Mutations in a nanobody designed against a DUF4160 domain-containing protein

The target is a DUF4160 domain-containing protein from the FCB group.

Target sequence: MPTLLILFGLRFYFYSNDHEPFHIHVESSDGIAKYGIENGEVLLIKNEGLKIKDLKLAESIIEENKEIFEKEWNRFFGKDA

Starting nanobody, numbered sequentially along the chain: EVQLVESGGGVVQPGGSLRLSCAASGFTLSDVNSYWYRQAAGIERELIASITKNGGTDYVDSVKGRFTISRDNSENTMYLQMNSLRAEDTGLYYCTAQRDIDTGGPISQKQYWGQGTLVTVSS

Predicted structure:
């Protein structure tokens, strides 16, 4: 699973699953959350243990980097067809 | 049909209180984690409170001690009690519920949002 970024105790990575849409996983010592992007909006899909402080921080980081993260997703998954 | 309907917004003076409601139909709120977000004009949407299916709660620091999230399972309704309101609390308040099942479908098909209720804190 490619790691995109490690920042402030949060690890941002892709889940390698060939039938899932674009999703960003965020891991901390407290658990794992999953984010997606719909219509240009960063959305929390699922949270297993992250506190709101870390969820907000993760959302802000994804918002600032979403074009880069989408480009990396497409490079990794979209060109292998 | 799955729906979330927010209500209870309005105009209130600083220091005042409002209670927002989020009525769910088509699914059971106690089966999922639920959230309140808010959005001020020209600013990105902010997650402010959560309640887990087991009843655990969490808040962003800016509302902690002033806002209380709760759920009434018999009415299938989530609430946000907002006390000591400030001008910076002004915005459109949304509720959302997310299913625990992650099957890889489009986010809009797996996630339920309301239309929002407007809270204005002004003197």
């Amino acid at each position: 699973m490619p790691t995109l970024l490690i920042l402030f105790g949060l690890r941002f990575y892709f889940y390698s699953n060939d039938h899932e849409p674009f999703h960003i996983h965020v891991e901390s010592s407290d658990g794992i959350a999953k984010y997606g992007i719909e219509n240009g909006e960063v959305l929390l899909i699922k949270n297993e243990g992250l506190k709101i402080k870390d969820l907000k921080l993760a959302e802000s980081i994804i918002e600032e980097n979403k074009e880069i993260f989408e480009k990396e997703w497409n490079r990794f998954f979209g060109k292998d067809a | 049909e799955v729906q979330l309907v927010e209500s209870g917004g309005g105009v209130v003076q600083p220091g005042g209180s409002l209670r927002l409601s989020c009525a769910a139909s088509g699914f059971t709120l106690s089966d999922v984690n639920s959230y309140w977000y808010r959005q001020a004009a020209g600013i990105e949407r902010e997650l402010i409170a959560s309640i887990t299916k087991n009843g655990g709660t969490d808040y962003v620091d800016s509302v902690k001690g002033r806002f209380t999230i709760s759920r009434d399972n018999s009415e299938n309704t989530m609430y946000l009690q907002m006390n000591s309101l400030r001008a910076e609390d002004t915005g459109l308040y949304y509720c959302t519920a997310q299913r625990d099942i992650d099957t890889g479908g489009p986010i809009s098909q797996k996630q339920y949002w309301g239309q929002g209720t407007l809270v204005t804190v002004s003197s």

All structures here are computer models of the nanobody with its target, and every binding outcome is predicted from them rather than measured.

1. The mutation D58I, in CDR2, comes out behind the starting design in the prediction. The aspartate rests against target I52 and forms a hydrogen bond with its backbone, whereas the isoleucine candidate cannot be placed reliably on the target. An isoleucine side chain offers hydrophobic surface but no hydrogen bonding, which may explain the loss. The starting design remains the running best.

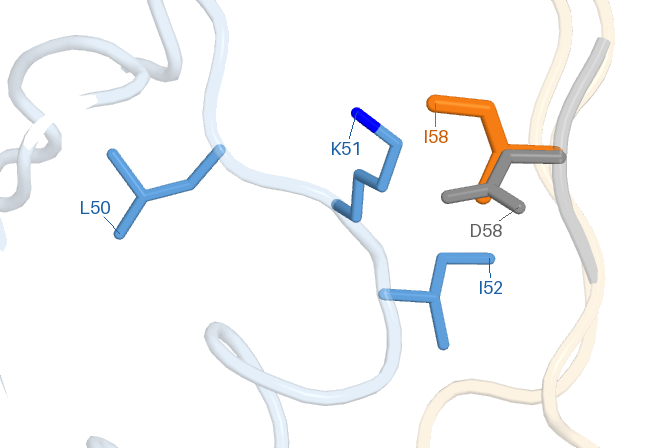
D58I is shown with the old side chain in gray, the new one in orange, and target L50, K51 and I52 in blue. In every panel, a dashed line is a polar contact in that particular model; the description keeps to bonds found in a majority of the models.

2. With D102T, in CDR3, the candidate falls behind in the prediction. D102 lies against target K34 and forms a salt bridge with it, although it also sits near the like charge of target E20. Neutral threonine removes both attraction and repulsion, and the modeled placement becomes uncertain. In this pose, the attraction seems to count for more.

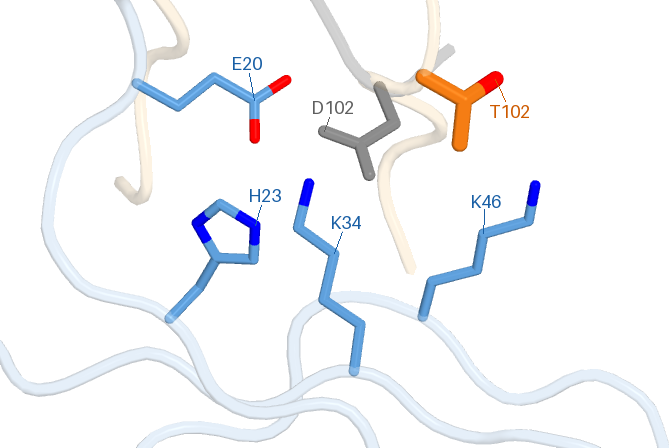
D102T is shown with target E20, H23, K34 and K46.

3. The CDR2 mutation N54K comes out about level with the running best in the prediction. Neither asparagine nor lysine makes a lasting contact with the target, so the added positive charge apparently has no partner. The mutation is not kept.

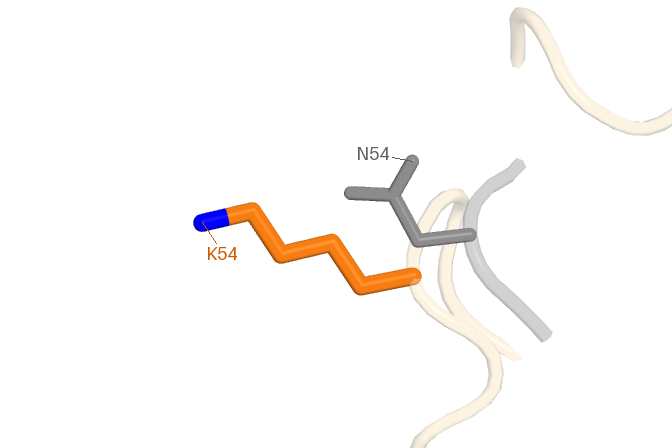
N54K is shown with no target residue near enough to draw.

4. D58M, in CDR2, puts the candidate behind in the prediction. The aspartate's contacts with target I52 give way to a poorly defined complex. Methionine is flexible and unbranched, yet it loses as isoleucine does, which suggests that the missing carboxylate matters more than the shape of its hydrophobic replacement.

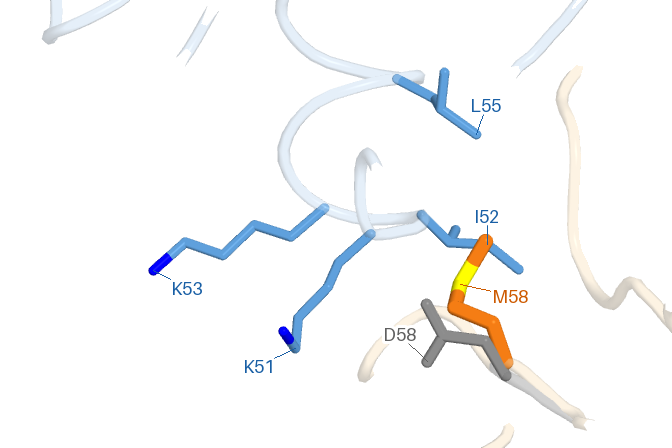
D58M appears beside target K51, I52, K53 and L55.

5. The CDR3 mutation P106R comes out ahead in the prediction and is carried forward in the new running best. Proline only grazes target E38, and arginine has no consistent partner in this model, but the nanobody shifts on the target. Binder Q109 gains a hydrogen bond to target K34 and contact with target K46. Binder D102 loses both its salt bridge to target K34 and its unfavorable proximity to target E20. The benefit is probably indirect: proline restricts the backbone, and replacing it may let the loop settle differently.

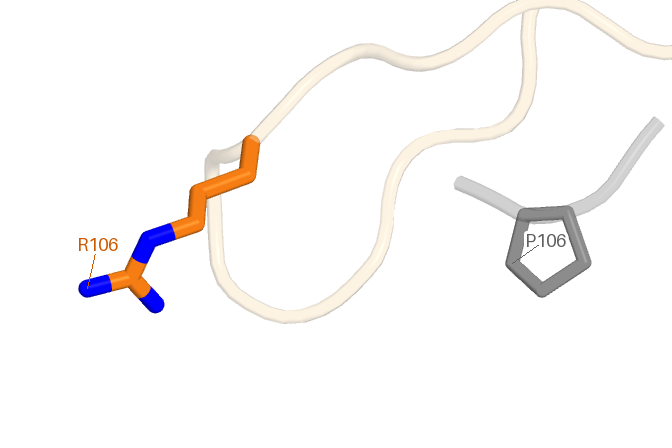
P106R is shown with the old binder laid onto the new pose and no target residue within drawing range.

6. Q109K, in CDR3, leaves the candidate far behind the new running best in the prediction. The glutamine hydrogen-bonds to target K34 and leans on target K46; with lysine, the model finds no dependable arrangement. Placing a positive charge beside these target lysines is the likely cause.

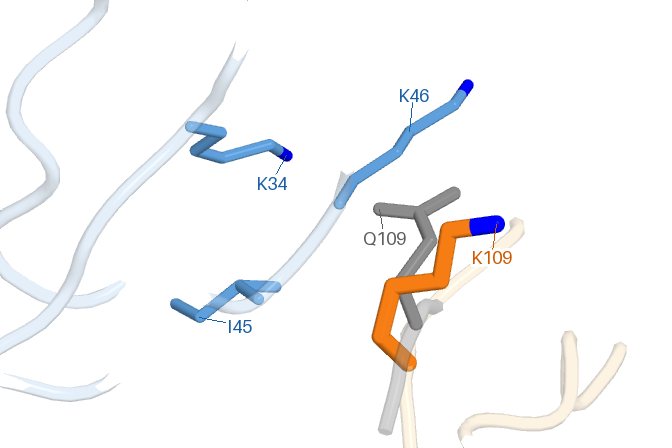
Q109K is drawn with target K34, I45 and K46.

7. The candidate carrying D58S, in CDR2, comes out far behind in the prediction. In the running best, D58 lies against target K51 as well as I52 and retains its hydrogen bond to the I52 backbone. With serine, the pose is uncertain. Polarity alone appears insufficient, perhaps because serine is shorter and has no negative charge to complement the nearby lysine.

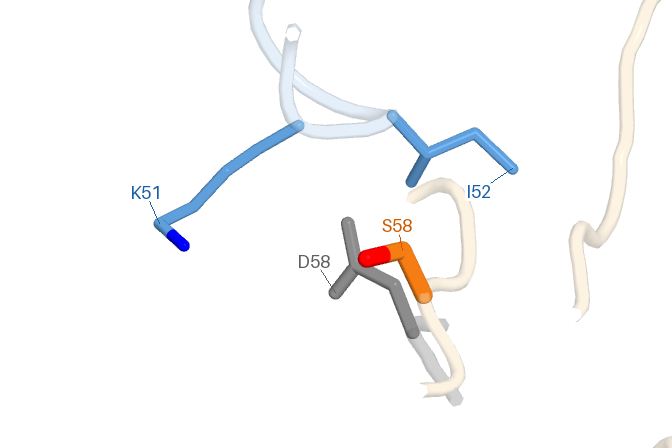
D58S is shown next to target K51 and I52.

8. The prediction places Q98G, in CDR3, far behind the running best. Q98 fits against target I45 and K46 and hydrogen-bonds to the backbone of target N47. Glycine has no side chain to do either job, and no convincing complex emerges. Added flexibility at the base of the loop may also contribute.

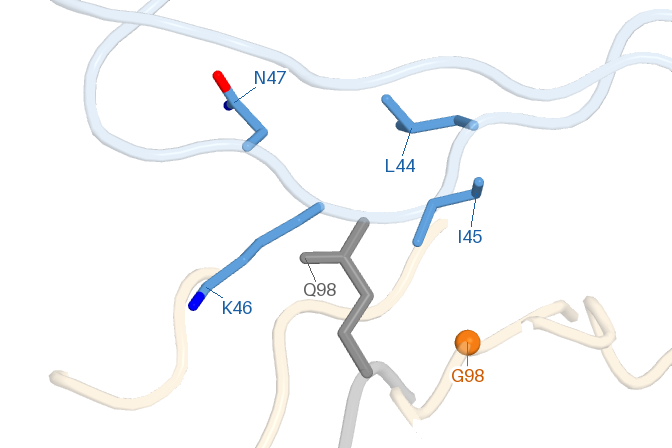
Q98G appears with target L44, I45, K46 and N47.

9. With Q109S, in CDR3, the candidate moves ahead in the prediction. Serine gives up the hydrogen bond to target K34 but stays against target K46, so that bond appears dispensable. Read alongside Q109K, this suggests that a small, neutral side chain suits the space by the target lysines. The running best now carries P106R and Q109S.

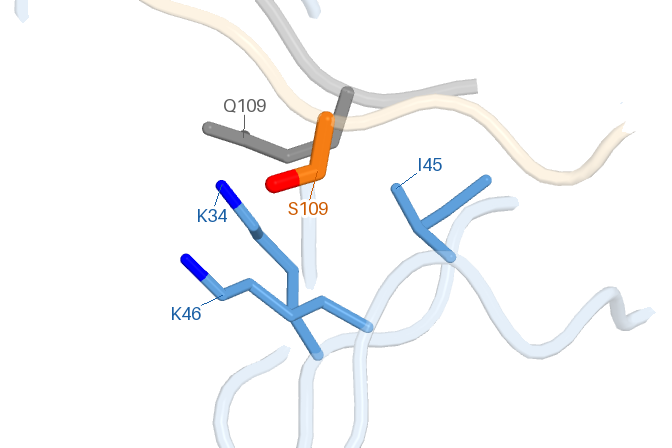
Q109S is shown with target K34, I45 and K46.

10. D58G, in CDR2, lands far behind in the prediction. It removes the side chain that meets target K51 and I52, where the aspartate also hydrogen-bonds to the target backbone, and the nanobody no longer has a well-defined placement. Since glycine and serine lose along with the larger residues, crowding alone is unlikely to explain this position's sensitivity.

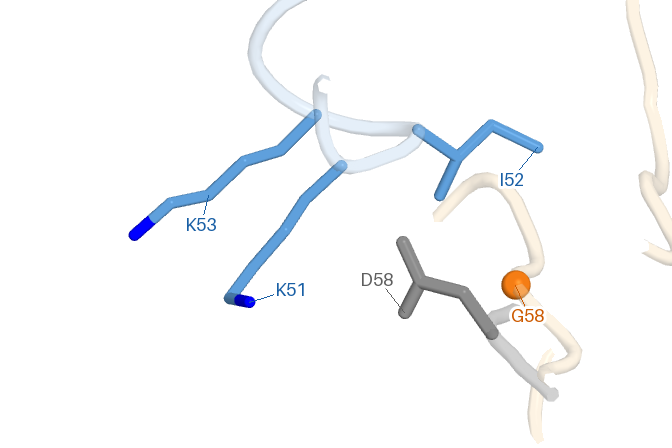
D58G is drawn beside target K51, I52 and K53.

11. The CDR3 mutation Q111L finishes roughly even with the running best in the prediction. Glutamine only brushes target L44 and I45, while leucine makes fuller contact with L44 alone. A nonpolar side chain suits these neighbors chemically, but this contact brings no clear predicted gain, and Q111 stays.

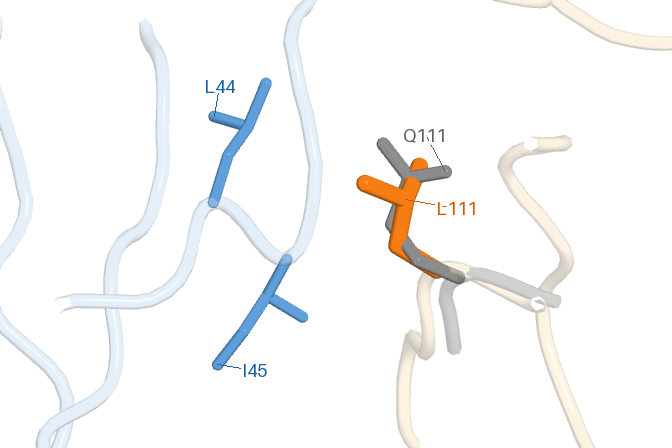
Q111L is shown with target L44 and I45.

12. Y35R, in CDR1, comes out far behind in the prediction. Tyrosine has only a glancing contact with target N47, yet the arginine candidate cannot be positioned with confidence. So light a contact does not explain so large a loss. The aromatic ring may support the nanobody's binding surface in a way that a flexible, charged side chain cannot.

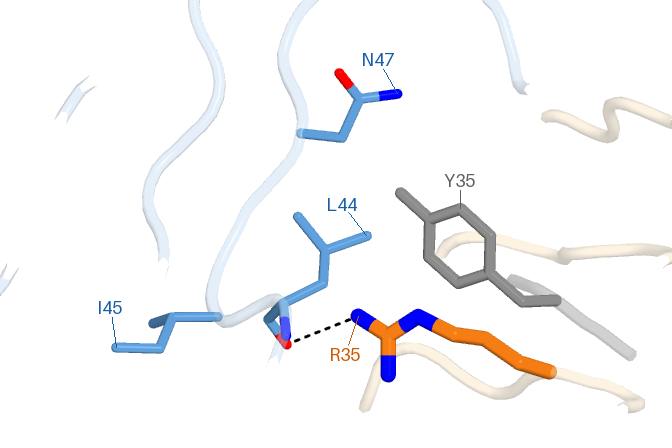
Y35R appears beside target L44, I45 and N47.

13. With D58Y, in CDR2, the candidate drops far behind in the prediction. Where aspartate sits against target K51 and I52 and bonds to the I52 backbone, tyrosine yields no trustworthy pose. Its hydroxyl can form hydrogen bonds, but it is uncharged and sits at the end of a bulky ring. Every replacement tried here is consistent with a need for a short, negatively charged hydrogen-bond acceptor.

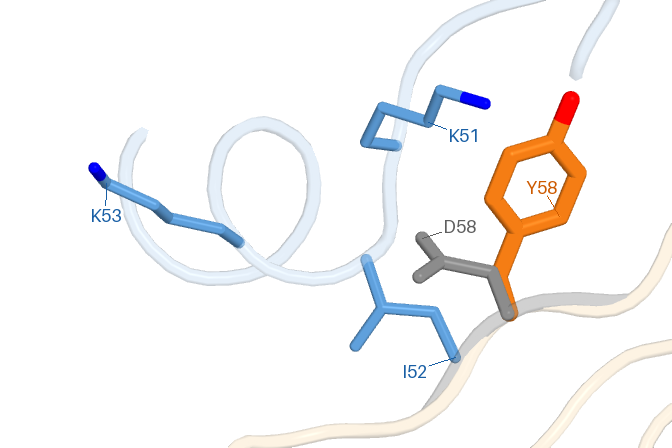
D58Y is shown with target K51, I52 and K53.

14. The CDR2 mutation Y59V ends up far behind the running best in the prediction. Both tyrosine and valine merely skim target I52. Elsewhere, binder Y35 gains contact with target L44, while binder D58 loses contact with target K51. The tyrosine may help hold its sensitive neighbor in position, although these modest changes do not fully account for the size of the loss.

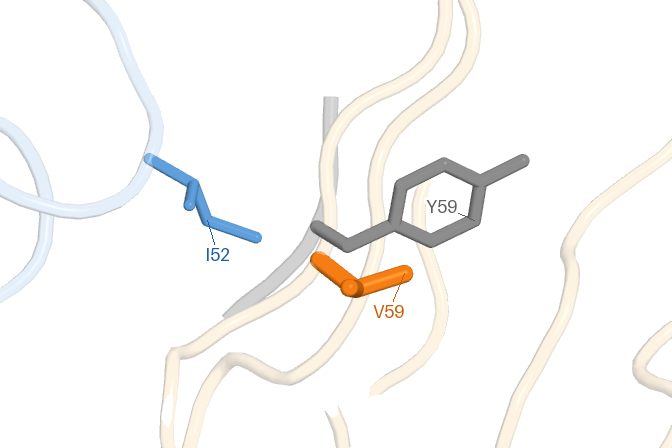
Y59V is drawn with target I52.

15. The candidate with Y35I, in CDR1, comes out behind in the prediction. A faint contact with target N47 is exchanged for a faint one with target L44, and binder L47 no longer rests on target I52. Isoleucine costs less than arginine, perhaps because it adds no charge, but neither seems to replace the ring's support for the surrounding interface.

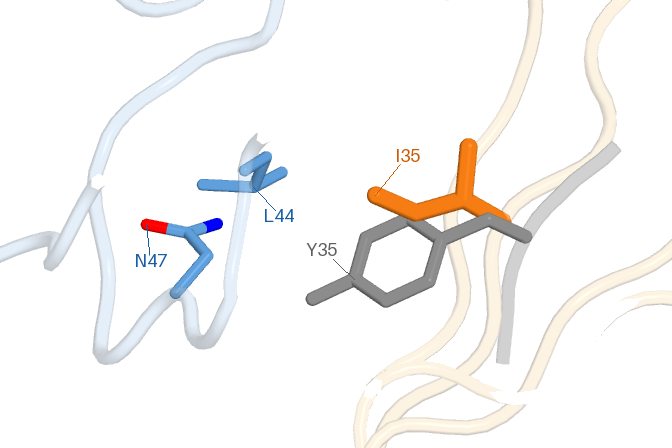
Y35I is shown next to target L44 and N47.

16. D100Q, in CDR3, sends the candidate far behind in the prediction. In the running best, D100 forms a salt bridge with target K46. Glutamine is polar but cannot supply the negative charge, and the modeled complex becomes unreliable. This ion pair probably helps anchor the loop.

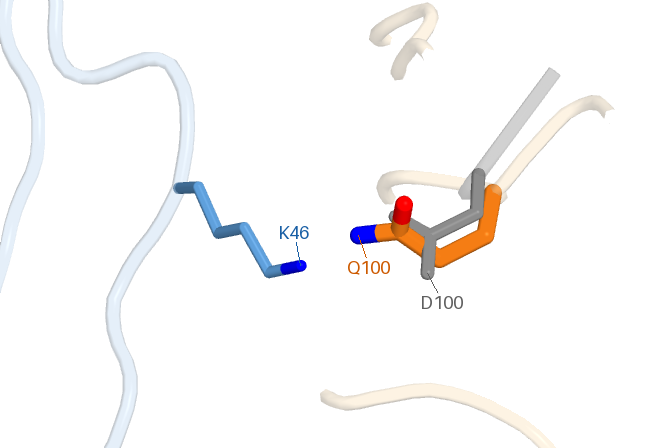
D100Q appears with target K46.

17. The CDR3 mutation Q111M comes out far ahead in the prediction and is kept. Methionine lies snugly against both target L44 and I45, which glutamine hardly reaches. Leucine at this position engages only L44 and makes little difference, so hydrophobicity alone does not seem to be enough. Methionine's longer, unbranched side chain probably lets it follow the surface of both residues.

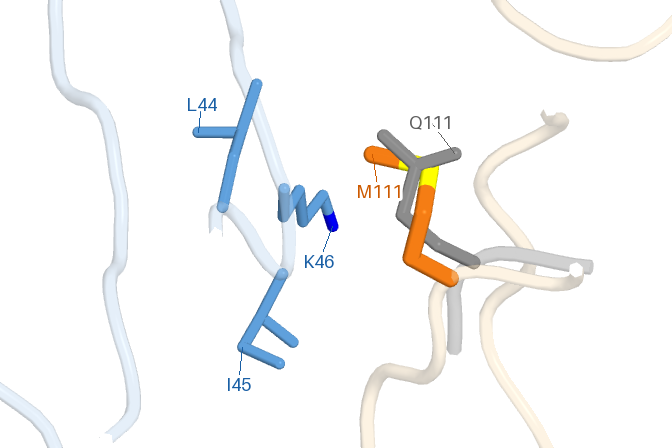
Q111M is shown with target L44, I45 and K46.

The best design overall carries P106R, Q109S and Q111M, all in CDR3, and comes out far ahead of the starting design in the prediction, with a confidently modeled interface.

Final nanobody sequence: EVQLVESGGGVVQPGGSLRLSCAASGFTLSDVNSYWYRQAAGIERELIASITKNGGTDYVDSVKGRFTISRDNSENTMYLQMNSLRAEDTGLYYCTAQRDIDTGGRISSKMYWGQGTLVTVSS

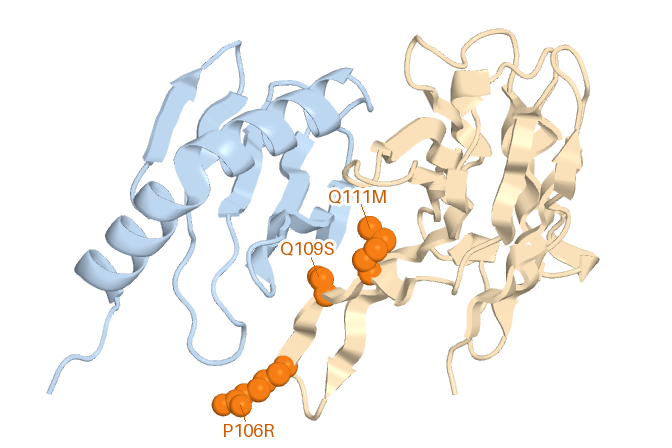
The whole final complex is shown with the target in pale blue, the binder in pale orange, and the side chains that differ from the start as orange spheres.

Against this target, the predictions favor a binder that engages both the strand from L44 to E48 and the neighboring surface from K51 to K56. Along the strand, they favor a long, flexible hydrophobic side chain at binder position 111 to cover target L44 and I45, and an aspartate at 100 to pair with target K46. Glutamine suits position 98, where in the final model it hydrogen-bonds to target E48 and the backbone of target N47. At target K51 and I52, aspartate at binder position 58 is preferred to every alternative tried. The binder's framework adds L47 against target I52 and L55, and a salt bridge from E46 to target K56, although no candidate tests these positions.

In the rest of CDR3, the predictions favor small, neutral serine at 109 and arginine over proline at 106. In the final model, binder S109 rests on target K46 and hydrogen-bonds through its backbone to target E20, while binder R106 lies against target H19. Whether the gain at 106 needs arginine or only the removal of proline remains untested.

The predictions disfavor placing lysine at binder position 109 near target K34 and K46, giving up the binder's acidic side chains at 58 and 100 (and at 102 in the starting pose), or reducing its Q98 to glycine. They also favor keeping the binder's tyrosines at 35 and 59, which appear to matter more than their limited contact with the target would suggest.